Engineer: The target is the SPbeta prophage-derived protein NrdI from Bacillus subtilis: MTYESKTGNVKRFVKALQQEFDVEAIEITDDTIINQEFIHITYTIGFGEVPERTLSFINKNKNKIRGVAVSGNKVWGDNYGLAGDKLSAKFHTPLLLKFELSGTKQDLQKIIQEVQLIDKHNTKLDQAQ

The starting nanobody is: QVQLQESGGGLVQPGGSLRLSCAASGFKSRIGVESWVRQAPGEGREWVSDILLVGGITFYADSVKGRFTIARDNVKNTLYLLMDSLKSDDTAVYYCARRESPLFKSSSGGYDHWGQGTQVTVSS

This is the structural model for those sequences.
Amino acid sequence: MTYESKTGNVKRFVKALQQEFDVEAIEITDDTIINQEFIHITYTIGFGEVPERTLSFINKNKNKIRGVAVSGNKVWGDNYGLAGDKLSAKFHTPLLLKFELSGTKQDLQKIIQEVQLIDKHNTKLDQAQ
Amino acid sequence: QVQLQESGGGLVQPGGSLRLSCAASGFKSRIGVESWVRQAPGEGREWVSDILLVGGITFYADSVKGRFTIARDNVKNTLYLLMDSLKSDDTAVYYCARRESPLFKSSSGGYDHWGQGTQVTVSS
Repeated sequence: MTYESKTGNVKRFVKALQQEFDVEAIEITDDTIINQEFIHITYTIGFGEVPERTLSFINKNKNKIRGVAVSGNKVWGDNYGLAGDKLSAKFHTPLLLKFELSGTKQDLQKIIQEVQLIDKHNTKLDQAQ
Repeated sequence: QVQLQESGGGLVQPGGSLRLSCAASGFKSRIGVESWVRQAPGEGREWVSDILLVGGITFYADSVKGRFTIARDNVKNTLYLLMDSLKSDDTAVYYCARRESPLFKSSSGGYDHWGQGTQVTVSS
């Protein structure tokens, strides 16, 4: 997975994922290139705007993205996690999770369950051929 | 070394019950999908059931719904298939399989690892 964090909320969520599930994660830079399918975790700016680095990164890698998750703050009401909705619509990729601030243990379980569902549906398992 | 080993197959009468086990060893990831797949004589492989390793959500083929139950013991790393109300059409070699997630690693999709199979025979 890849992520971008500003205030540490996303970074804490990703570190908790790494500790619980031993997953590999990359904090993106302006130069990050990814060679495989991935999910991306980001935050929301102001009134629901997408971080510029995240937008540029996903544009460069849009054929390999399989889902997004977003941190937000529920005090923004209808703008809560709106960056995730914008990314999902722009890149035609599932919005896997909106979580508040650095998320809960239940949020960690939920994002992993969503990934496993993607893994189940991406193959010919149901046809067994 | 990763390994999947099935056990618990045998001969059973129609309407009988059987429990299959699949012991997993050497896997480091706790994320993935584990499956039961069966193959009857002269036939292709037929998907039977899945379980998500995290969250334990289960899925069944229509041919086994209400009769079979997939379960996992995460402490023993053992997958089970509880088969009730067995029919002659359930006669097959039953395989367990485990797929790693390509979204977290560079490994390929589909069934990455297979057991050797255990025979289930439903006959009078």

How does it sit?

Analyst: The structures and binding changes described here are all computed, not measured. Numbering runs sequentially along each chain. CDR1 and CDR2 lie against target Phe21 and the helix carrying Ile112, Gln116 and Lys120. CDR3 hydrogen-bonds to target Asp119 and covers a hydrophobic patch around Val115.

Engineer: What about Arg30Lys with Leu52Gly? Arg30 forms a salt bridge with target Glu20, and Leu52 rests on target Gln116 and Leu117.

Analyst: The pair is predicted to diminish binding sharply, and no reliable pose emerges. Glycine probably strips packing from the helix, though neither mutation is tested alone.

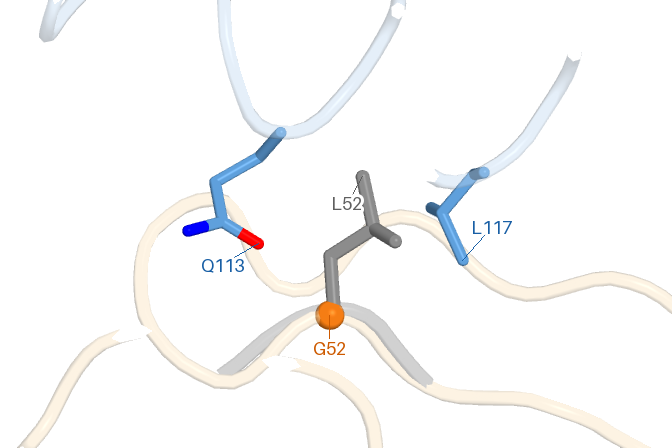
Leu52Gly, with the old binder overlaid on the new pose, the old residue gray, the new orange, and target Gln113 and Leu117 blue. In every panel, a dashed line is a polar contact in that particular model; the text counts only contacts that most of the models share.

Engineer: And Ile31Val, Leu53Val, Pro102Ile and Lys105Gly? Ile31 touches target Phe21, Ile112 and Gln116. Leu53's backbone bonds to target Gln116, and the other two backbones to target Gln36.

Analyst: The modelled interaction gets stronger, making this the best design so far. Both valines keep their contacts as the pose shifts, while Gly105 only grazes target Gln36. Ile102 meets target Val115 and makes a backbone bond to Asp119, a plausible source of the gain.

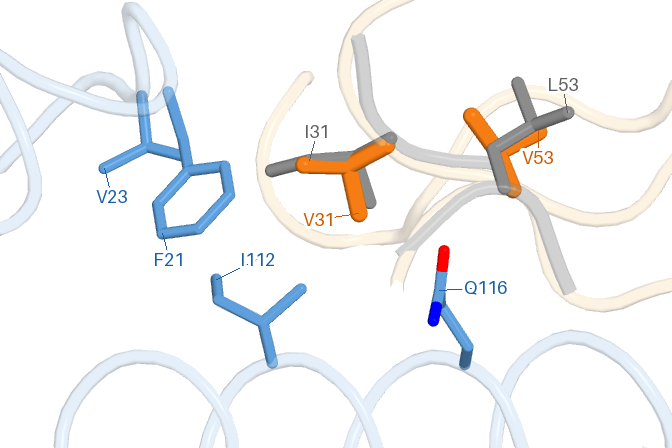
Ile31Val and Leu53Val with target Phe21, Ile112 and Gln116.

Engineer: What of Val31Phe, Phe59Gln, Ser101Tyr and Gly110Gln? On the target, Val31 sits against Phe21, Ile112 and Gln116, Phe59 touches Lys120, Ser101 bonds to Asp119, and Gly110 brushes Lys124.

Analyst: This variant ranks far lower and has no dependable pose. Aromatic rings may overcrowd positions 31 and 101, but the four effects cannot be separated.

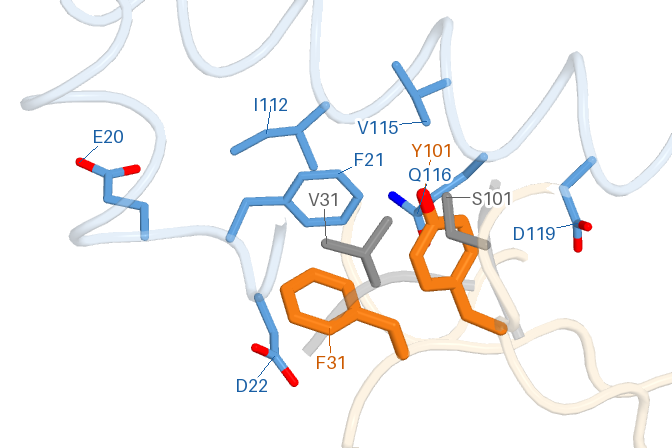
Val31Phe and Ser101Tyr with target Phe21, Ile112, Gln116 and Asp119.

Engineer: How about Ile57Arg and Ser108Thr? Ile57 skims target Gln113, and Ser108 has no lasting contact.

Analyst: Together they are predicted to boost binding, and both are kept. Arg57 only just reaches target Leu117 and Thr108 stays free, so the contacts don't explain the gain.

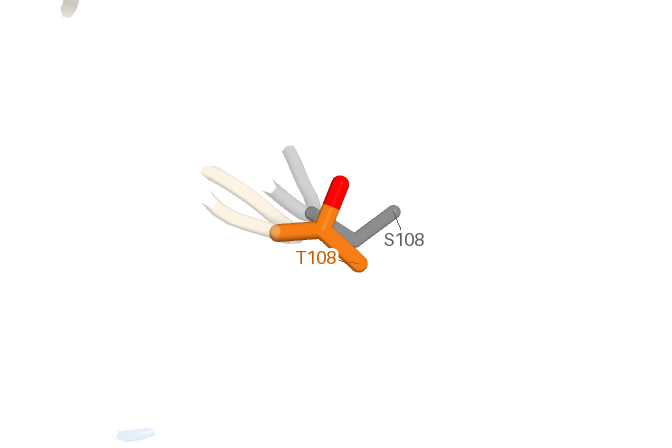
Ser108Thr, with no target residue near enough to draw.

Engineer: Gly110 now shares a backbone hydrogen bond with target Asn122. What does Gly110Ser do?

Analyst: It ranks slightly higher and is carried forward. Ser110 and binder Gly109 both bond to the backbone of target Lys124, and binder Arg99 gains bonds to target Asp119 and Thr123. These may steady the target's tail.

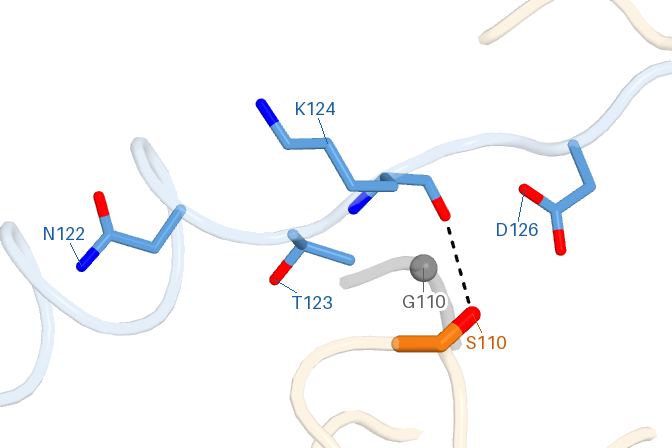
Gly110Ser with target Asn122, Thr123 and Lys124.

Engineer: And Phe104Leu, where the ring lies on target Asp22 and Val23?

Analyst: Predicted binding is about the same, so phenylalanine stays. Leucine still touches target Val23, suggesting that a hydrophobic side chain can serve here without being aromatic.

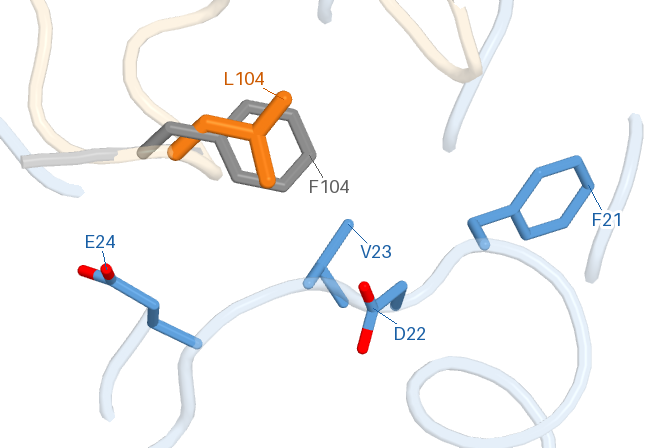
Phe104Leu with target Asp22 and Val23.

Engineer: Consider Asp50Trp, Arg99Tyr, Gly109Gln and Tyr111Arg. Asp50 pairs with target Lys120, and Arg99 with target Glu37 while also bonding to Asp119 and Thr123. Gly109 bonds to target Lys124, and Tyr111 covers target Thr123 and Leu125.

Analyst: The set is predicted to be tolerated, without gain, and isn't kept. Trp50 lies against target Lys120 and Lys124, and Tyr99 bonds to target Asn122 and Asp126, while Gln109 and Arg111 make little contact. New packing and hydrogen bonds may offset the lost salt bridges.

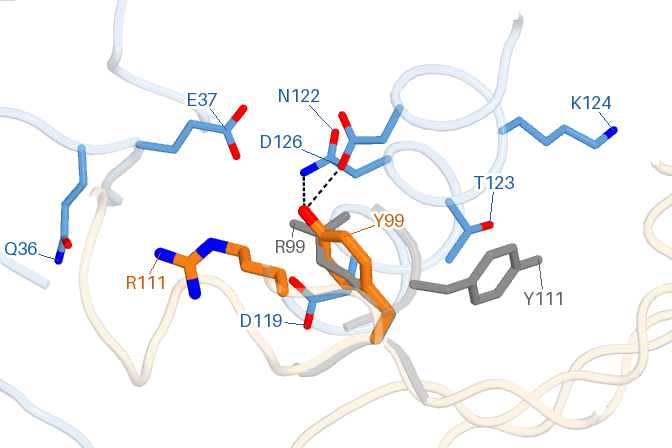
Arg99Tyr and Tyr111Arg with target Glu37, Asp119, Asn122 and Asp126.

Engineer: What about Ile102Ser with Gly105Lys? Ile102 nestles among target Glu37, Arg66 and Val115, and Gly105's backbone bonds to target Glu24.

Analyst: The modelled interaction gets weaker. Lys105 keeps that bond, whereas Ser102 hydrogen-bonds to target Asp119 but loses the packing. That loss is a likely cause, though lysine may contribute.

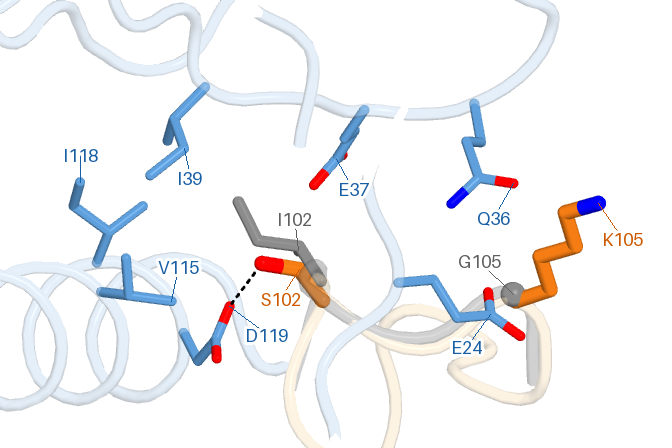
Ile102Ser and Gly105Lys with target Glu24, Glu37, Val115 and Asp119.

Engineer: Binder Val33 rests against target Asp119 and Lys120. How does Val33Glu fare?

Analyst: It is far less likely to bind, by the model. Glu33 forms a salt bridge with target Lys120, but the pose shifts and the framework loses contacts with target Leu125. A negative charge beside target Asp119 probably costs more than the bridge returns.

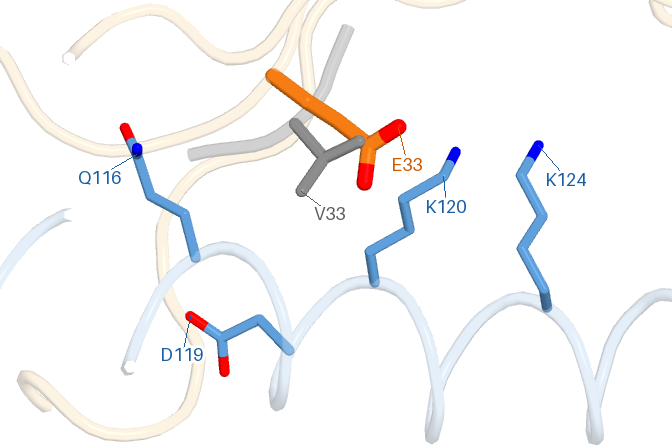
Val33Glu with target Asp119 and Lys120.

Engineer: And Val53Leu with Ile102Ser? Val53's backbone bonds to target Gln116, and Ile102 contacts target Glu37, Arg66, Val115 and Asp119.

Analyst: This combination is predicted to be damaging. Leu53 keeps its bond, but Ser102 has only a backbone bond to target Gln36. Lost packing at 102 is again the suspect.

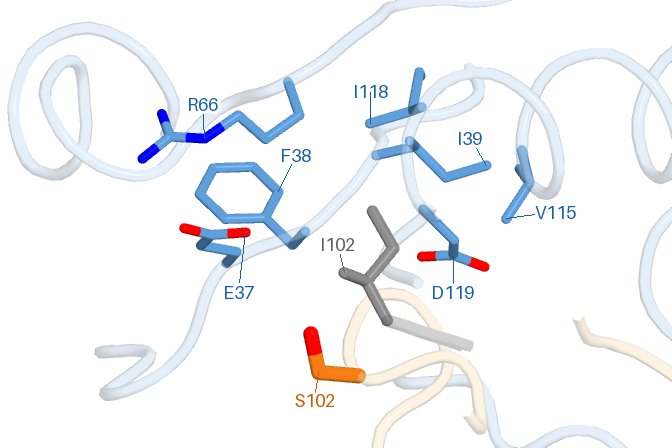
Ile102Ser with target Glu37, Arg66 and Val115.

Engineer: What does Ile102Val alone do to those same contacts?

Analyst: The variant ranks slightly lower. Valine retains target Glu37 and the backbone bond to Asp119, but no longer reaches Arg66 or Val115. Isoleucine's extra carbon appears to help fill this site.

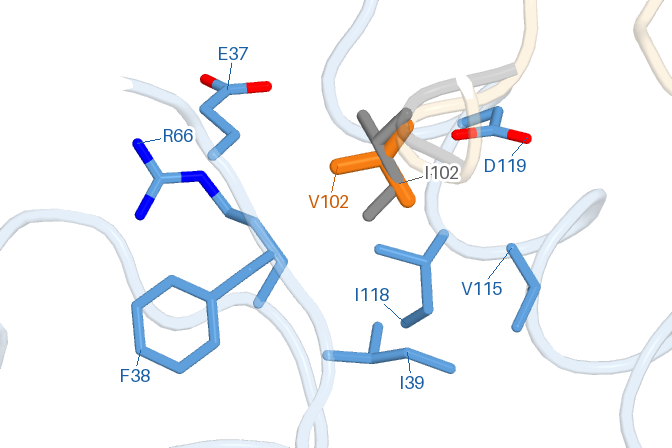
Ile102Val with target Glu37, Arg66, Val115 and Asp119.

Engineer: How about Phe59Asp and Ser101Lys? Phe59 covers target Leu117 and Lys120, and Ser101 bonds to target Asp119.

Analyst: They are predicted to diminish binding. Asp59 gains a salt bridge to target Lys120 but leaves Leu117, and Lys101 hardly reaches target Asp119. Complementary charges seemingly fail to replace the ring's packing and the short hydrogen bond.

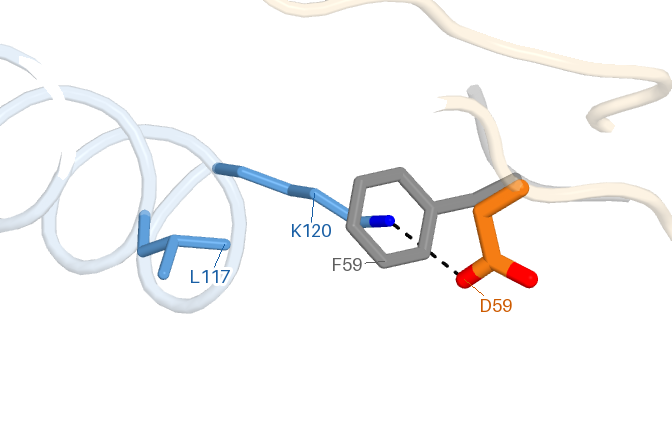
Phe59Asp with target Leu117 and Lys120.

Engineer: And Val53Leu with Ser110Glu? Val53 bonds to target Gln116, and Ser110 to the backbone of target Lys124.

Analyst: The modelled interaction is essentially unchanged, and neither is adopted. Leu53 preserves the backbone bond, while Glu110 finds no stable partner. Serine's bond is probably worth little, consistent with its slight earlier gain.

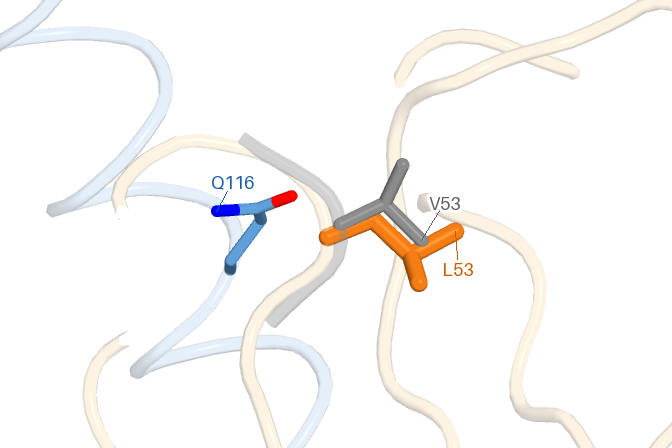
Val53Leu with target Gln116.

Engineer: What of Val53Ser and Gly105Ile, where the backbones bond to target Gln116 and Glu24 respectively?

Analyst: This ranks about level with the best design so far, which stays. Both bonds survive, presumably because they need no particular side chain. Ile105 adds packing against target Glu24, while binder Ile102 loses target Val115.

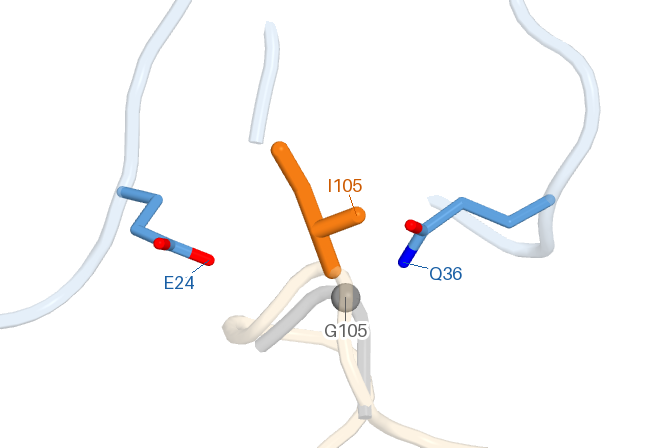
Gly105Ile with target Glu24 and Gln36.

Engineer: Binder Arg30 hydrogen-bonds to the backbone of target Glu20. What happens with Arg30Ile?

Analyst: It is predicted to be neutral and isn't kept. Ile30 makes no persistent contact, but binder Lys28 pairs with target Glu24 and binder Ser29 bonds to target Phe21's backbone, which may compensate.

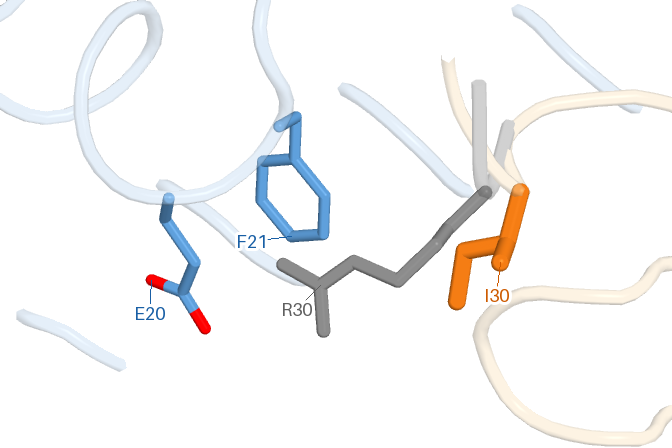
Arg30Ile with target Glu20 and Phe21.

Engineer: And Arg57Val with Gly105Lys? Arg57 grazes target Leu117, and Gly105 has its backbone bond to target Glu24.

Analyst: By the model, this variant is less likely to bind. Val57 has no steady partner and Lys105 keeps the bond, so the local contacts offer little explanation. Both variants restoring Lys105 rank lower, but neither isolates it.

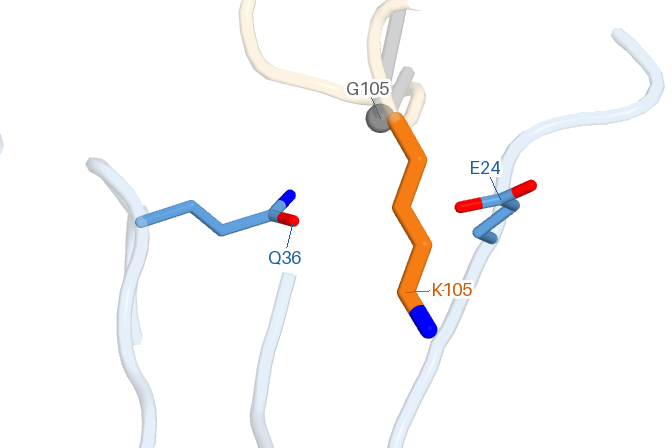
Gly105Lys with target Glu24 and Gln36.

Engineer: Which design comes out best overall?

Analyst: The one carrying Ile31Val, Leu53Val, Ile57Arg, Pro102Ile, Lys105Gly, Ser108Thr and Gly110Ser. It ranks far above the start, with a confidently predicted interface.

Its sequence is: QVQLQESGGGLVQPGGSLRLSCAASGFKSRVGVESWVRQAPGEGREWVSDILVVGGRTFYADSVKGRFTIARDNVKNTLYLLMDSLKSDDTAVYYCARRESILFGSSTGSYDHWGQGTQVTVSS

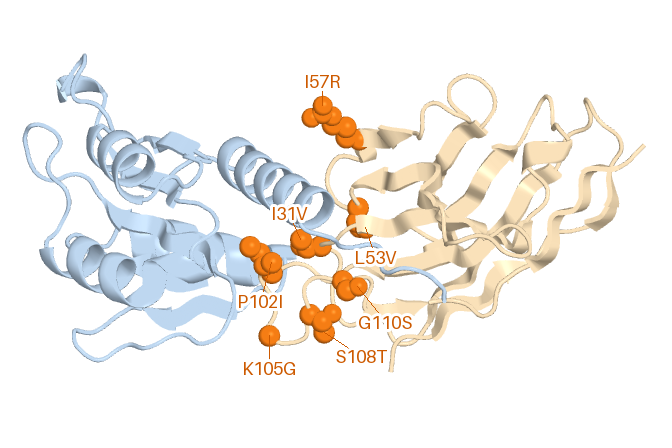
The final complex, with the target pale blue, the binder pale orange and side chains that differ from the start as orange spheres.

Engineer: So what does this target want from a binder?

Analyst: The predictions favor hydrophobic cover over the target's Phe21 and its helix from Ile112 to Lys120, supplied by binder Val31, Val33, Leu52, Val54 and Phe59. Backbone bonds from binder positions 32, 53 and 54 hold target Gln116.

In CDR3, they favor isoleucine at 102 over valine or serine, and a small hydrogen-bonding residue at 101 facing target Asp119, although 101 is never changed alone. Hydrophobic side chains at 103 and 104 cover target Val23. Serine at 110 adds a little at the target's tail, where binder Val37, Arg45, Tyr111 and Trp114 surround target Leu125. Binder positions 30 and 53 are permissive, and the salt bridges from Asp50 and Arg99 appear replaceable within a larger set of mutations.

The clearest thing to avoid is glutamate at binder position 33. With less certainty, since they come in combinations, the predictions also disfavor glycine at 52, bulky residues at 31 and 101, polar replacements for Phe59, and lysine at 105. Where a variant trades snug packing for a new salt bridge to target Lys120, predicted binding falls.